Side-chain variants of a nanobody against the RNase III domain of Onion yellows phytoplasma Ribonuclease 3

A largely helical surface that mixes aliphatic and aromatic side chains with polar and charged groups poses a chemical problem: a binder must cover the nonpolar parts without stranding the polar ones away from water. The site considered here lies on the RNase III domain of Ribonuclease 3 from Onion yellows phytoplasma, and the binder is a 122-residue nanobody. All structures and binding outcomes are computed, not measured.

Target sequence: IQTLFQTLNITPQNLTLYKQALTHSSYSNEQNPPQEDNERLEFLGDAIVGLLMADYLYSQSKEDEGIMTKKRAQAVCERSLTIYAHNIELQNYLLLGKGEKNKDFNAKSIIADTFEALFGAIYLDLG

Starting nanobody: ELQLVESGGGLVQAGGSLTVSCAASGRIYIVLDMAWSRQAPGKERELVAGIDIFGDTKYADTVKGRFTISRDNAKNTLYLQMNSLKPEDTAMYYCAALWISVRGLRVKDWYWGQGTQVTVSG

Numbering is sequential along each chain and follows no antibody scheme. Mutations are always in the binder, and each variant is built on and compared with the incumbent, the best design so far.

The first variant is V102->I, in CDR3, where valine rests against target L8. Carrying it, the binder is predicted to be essentially unchanged in binding, and the starting design remains the incumbent. Isoleucine keeps L8 and reaches target I122, while binder R27 gains a hydrogen bond to the backbone of target Q6, but these additions bring no evident benefit.

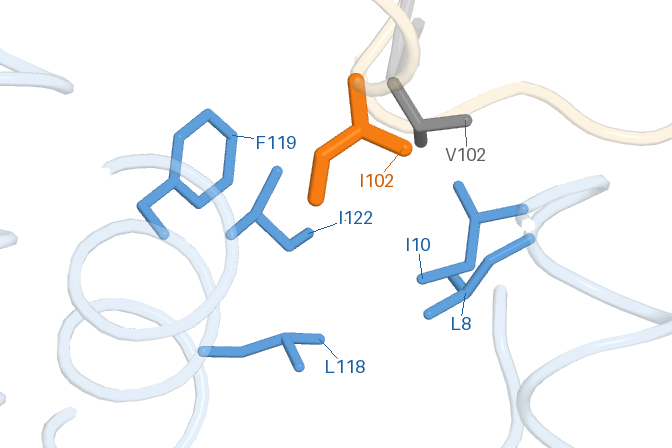
V102->I is shown with target L8, I10, L118, F119 and I122, with the old side chain gray, the new one orange and target residues blue. Throughout, dashed lines are the polar contacts of just the one model drawn; the text goes by what most predictions agree on, which may be fewer bonds.

I53->L/V102->I pairs the same mutation with one in CDR2, where isoleucine touches target Y56. In silico, affinity improves, and this variant becomes the incumbent. Binder L53 contacts target M53 and Y56 and makes a backbone hydrogen bond to the latter. Binder I102 now lies against target F119 and I122, and binder I100 picks up target M53. Since V102->I alone is neutral, the gain probably comes from leucine's different branching, by itself or together with I102.

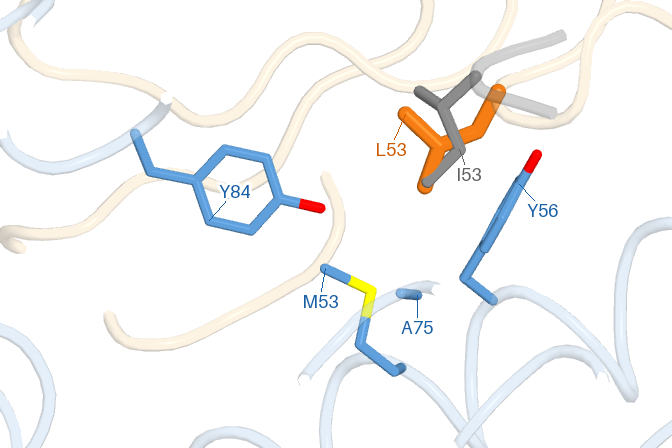
I53->L is shown with target M53, Y56, A75 and Y84.

L32->D/D52->F replaces a CDR1 leucine seated on target M53 and Y56 and a CDR2 aspartate that grazes target Y56 and K71. The pair is expected to lower affinity and is not kept. Binder D32 has no lasting contact, F52 only brushes target Y56, and the pose shifts, costing binder L53 its backbone hydrogen bond. A carboxylate facing a nonpolar patch is a plausible cause, although the two mutations are not separated.

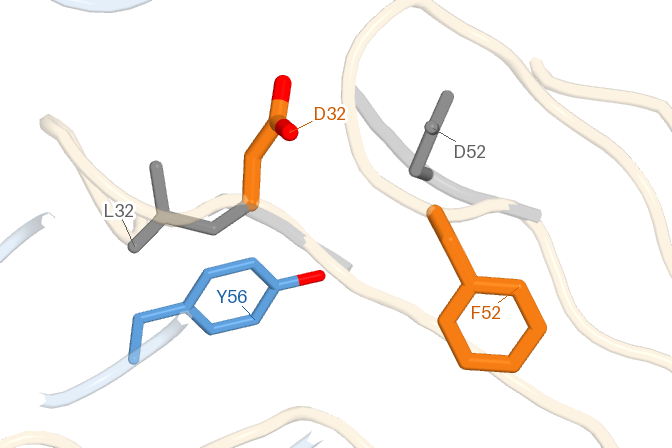
L32->D/D52->F is shown with target Y56, with the old binder laid onto the new pose.

D56->G/V107->N alters a CDR2 aspartate that forms a salt bridge with target K71 and a CDR3 valine lying on target D55 and Y56. Its modelled effect is to reduce binding greatly, so the incumbent stands. Neither new residue holds a steady contact, and CDR3 packing rearranges, with binder L98 leaving target Q60. Loss of the charge pair and loss of nonpolar cover may both contribute.

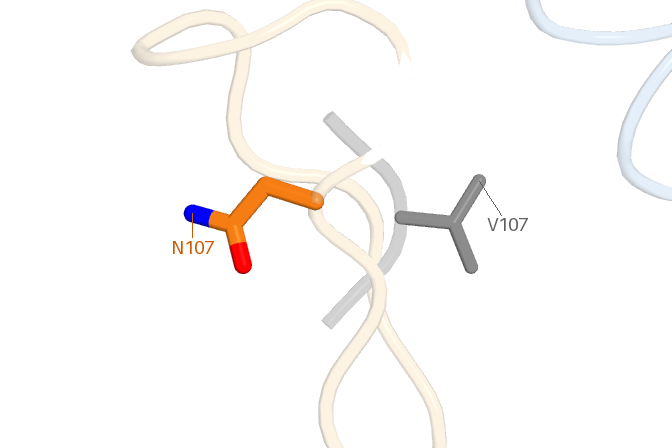
V107->N is shown with the old binder laid onto the new pose and no target residue near enough to draw.

F54->L removes a CDR2 ring that spans target Y56, L57, K71, Q74 and A75. If it is introduced, binding is predicted to stay about the same, and the incumbent keeps phenylalanine. Leucine retains only target K71 and Q74, while binder R103 gains contact with target N9. The ring's wider reach therefore seems dispensable when a sizeable hydrophobic side chain remains.

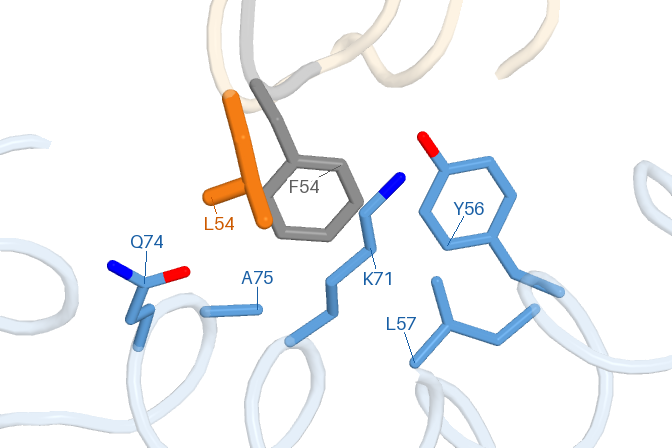
F54->L is shown with target Y56, L57, K71, Q74 and A75.

I28->S/I100->A shortens two isoleucines, one in CDR1 touching target L8 and one in CDR3 touching target L52 and M53. With both mutations, the binder is severely impaired in predicted binding, and neither is retained. Binder S28 still meets L8, whereas A100 keeps L52 but loses M53. This suggests a packing gap at position 100, though a cost from the polar serine cannot be excluded.

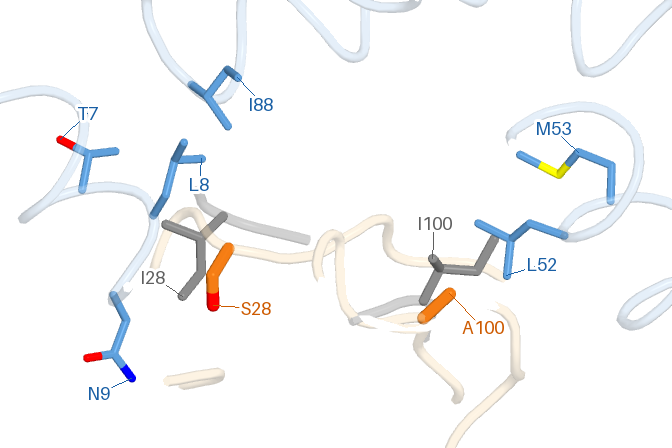
I28->S/I100->A is shown with target T7, L8, N9, L52, M53 and I88.

L105->F/V107->I enlarges two CDR3 residues: the leucine sits on target F119, I122 and Y123, and the valine on target D55 and Y56. Computed affinity declines, leaving the incumbent in place. Binder F105 keeps target Y123 but trades F119 and I122 for I48, L52 and G127, and binder I107 keeps only Y56. Binder R103 gains a hydrogen bond to the target N9 backbone, while L53 loses its bond to Y56. The added bulk appears to displace packing that already fits.

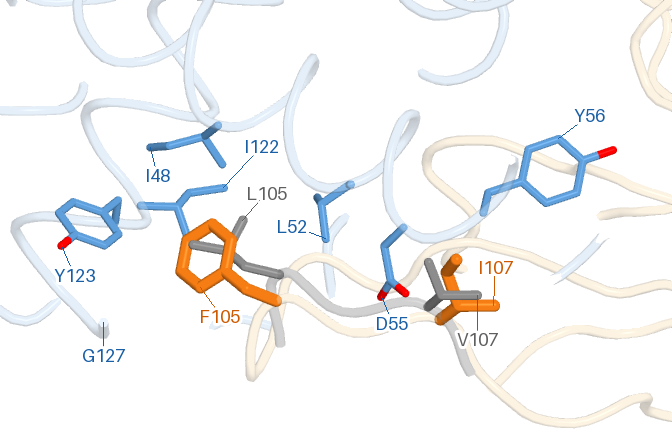
L105->F/V107->I is shown with target I48, L52, D55, Y56, I122, Y123 and G127.

G104->R puts a long, charged side chain on a CDR3 glycine that has no persistent target contact. It is expected to raise affinity and is carried forward. The arginine has no persistent contact either, although its neighbour R103 now settles against target N9. Replacing glycine may restrain the loop, but the contacts do not directly explain the gain.

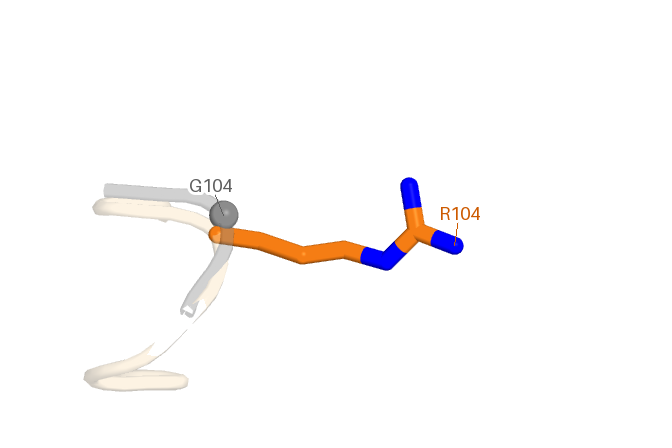
G104->R is shown with no target residue near enough to draw.

R103->H changes that CDR3 neighbour, which lies along target N9 and I10 and hydrogen-bonds to the N9 backbone. The predicted effect is reduced binding, so arginine stays. Histidine touches only I10, probably because it lacks the reach to donate a hydrogen bond to this target loop.

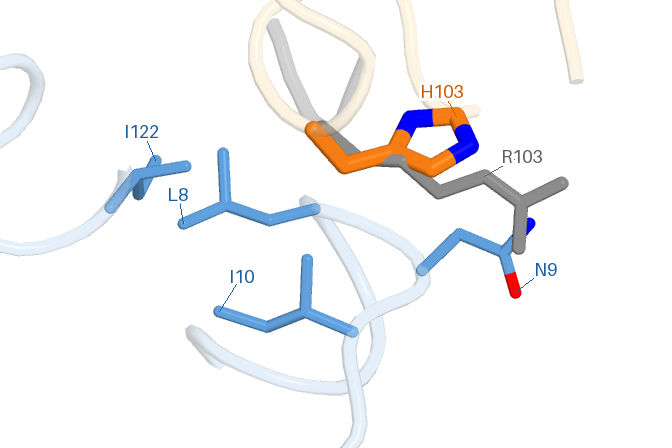
R103->H is shown with target L8, N9, I10 and I122.

L53->I/D56->R restores the original CDR2 isoleucine where leucine touches and hydrogen-bonds to target Y56, and reverses the charge paired with target K71. If both are introduced, binding is predicted to weaken, and the incumbent is unchanged. Binder I53 still touches Y56 but lacks the backbone bond. Binder R56 finds a salt bridge with target E63, yet sits close to the positive K71. Repulsion, the missing hydrogen bond or both could outweigh the new pairing.

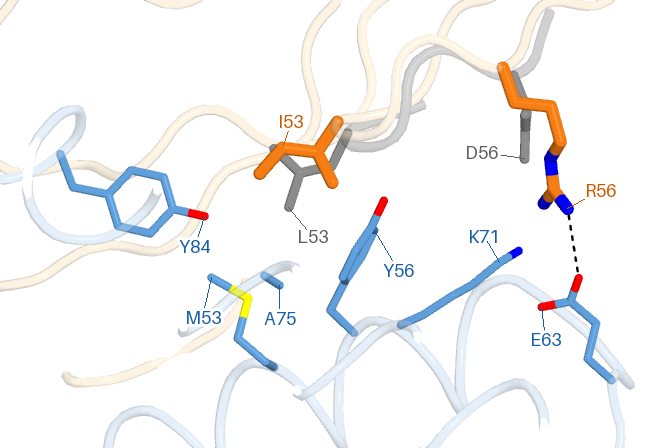
L53->I/D56->R is shown with target M53, Y56, E63, K71, A75 and Y84.

R106->F replaces a CDR3 arginine that only skims target L52. Carrying it, the binder is greatly impaired in modelled binding, and the mutation is dropped. The ring packs against target L51, L52 and D55, but binder L98 loses target Y56 and Q60, binder I28 loses target L8, and binder D56 comes near the like-charged target E63. The local packing seems to come at the expense of the wider fit.

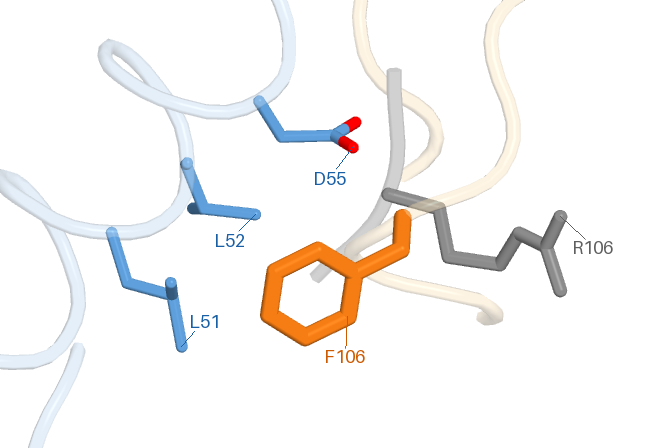
R106->F is shown with target L51, L52 and D55.

D33->G/R103->I changes a CDR1 aspartate that touches and hydrogen-bonds to target Y56, along with the arginine on target N9 and I10. In silico, affinity falls far below that of the incumbent, which is retained. The variant cannot be placed reliably on the target, so its contacts are unknown. Removing hydrogen bonds from two parts of the site may be responsible, but neither mutation can be singled out.

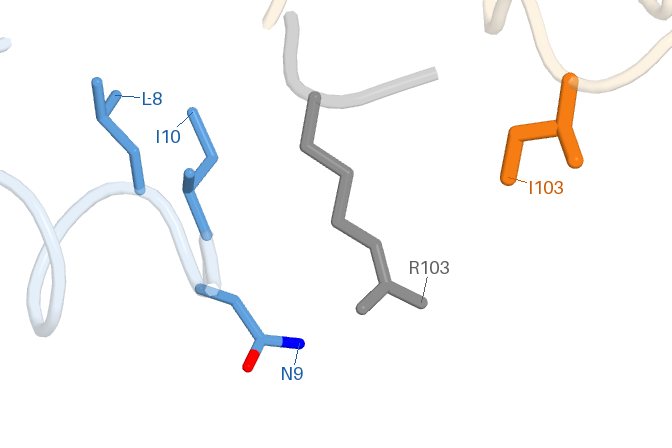
R103->I is shown with target L8, N9 and I10, with the variant laid onto the earlier design's pose.

R103->Y substitutes a phenol for the arginine bonded to the target N9 backbone. It is expected to lower affinity and is not adopted. Tyrosine contacts target I10 and L126 but gives up N9, and binder V107 loses target D55. As with histidine, a ring apparently cannot reproduce the way a long, flexible donor engages this loop.

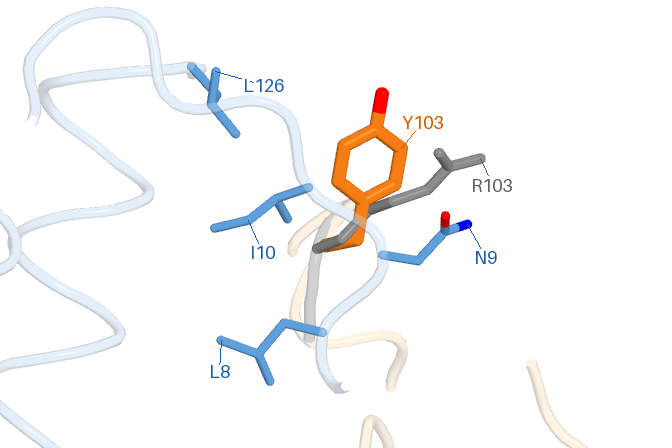
R103->Y is shown with target L8, N9, I10 and L126.

I28->G removes the CDR1 side chain that, in the incumbent, contacts target L8 and I88. Its computed effect is to improve binding, and the variant becomes the incumbent. Glycine only grazes target T7, L8 and I88, but adjacent binder R27 gains a hydrogen bond to the target N87 backbone and contact with target E89. Glycine's small size or backbone freedom probably lets R27 reposition. This also suggests that lost bulk at position 28 is not what harms I28->S/I100->A.

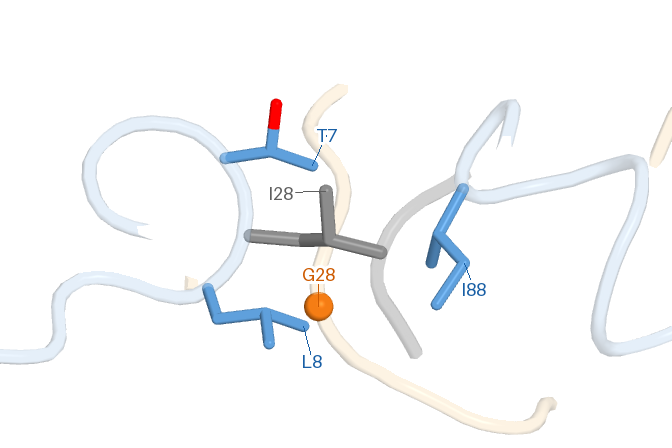
I28->G is shown with target T7, L8 and I88.

L32->G removes another CDR1 side chain, the leucine on target M53 and Y56. If it is introduced, binding is predicted to weaken greatly, so leucine is kept. Glycine scarcely reaches Y56, binder R27 loses target N87 and E89, binder I30 loses target F115, and binder D56 approaches target E63. New contacts from binder D33 and I100 to Y56 do not compensate. Consistent with the aspartate-containing variant, L32 appears to supply hydrophobic packing that also holds CDR1 in place.

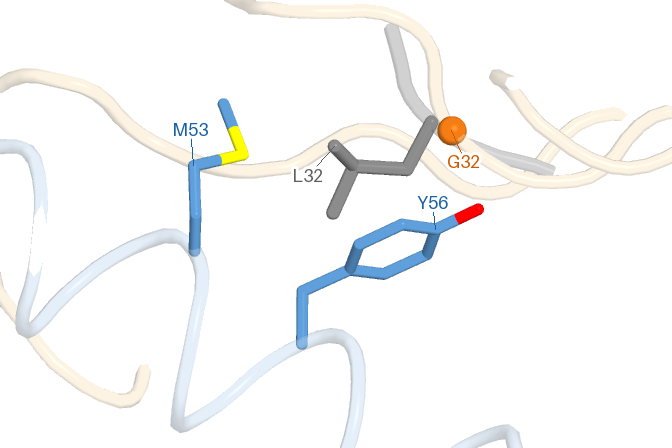
L32->G is shown with target M53 and Y56.

The best design overall carries I28->G/I53->L/V102->I/G104->R. Its predicted binding is far better than that of the starting nanobody, and its interface is modelled with confidence.

Final nanobody: ELQLVESGGGLVQAGGSLTVSCAASGRGYIVLDMAWSRQAPGKERELVAGIDLFGDTKYADTVKGRFTISRDNAKNTLYLQMNSLKPEDTAMYYCAALWISIRRLRVKDWYWGQGTQVTVSG

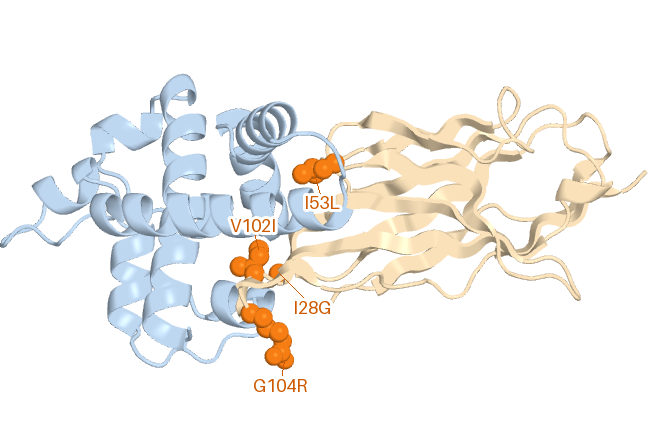
The final complex is shown with the target pale blue, the binder pale orange and the side chains that differ from the start as orange spheres.

The predictions favor a binder that surrounds target L52, M53 and Y56 with aliphatic side chains. The evidence is clearest for binder L32, while support for L53, I100 and V107 comes from paired mutations, and L98 also covers Y56. Binder I30, I102 and L105 extend this packing across target F115, F119, I122 and Y123. Position 54 accepts phenylalanine or leucine.

Among polar contacts, the predictions favor binder D33 hydrogen-bonded to target Y56, binder D56 opposite target K71, and arginine at 103 along target N9 and I10, although its backbone hydrogen bond is not seen in the final model. Glycine at 28 and arginine at 104 seem to help indirectly, the former by letting binder R27 reach target N87 and form a salt bridge with E89. The predictions argue against stripping the central hydrophobic side chains, placing rings at 103 or 106, and enlarging 105 and 107 together. Less certainly, they argue against removing or reversing the charge at binder position 56.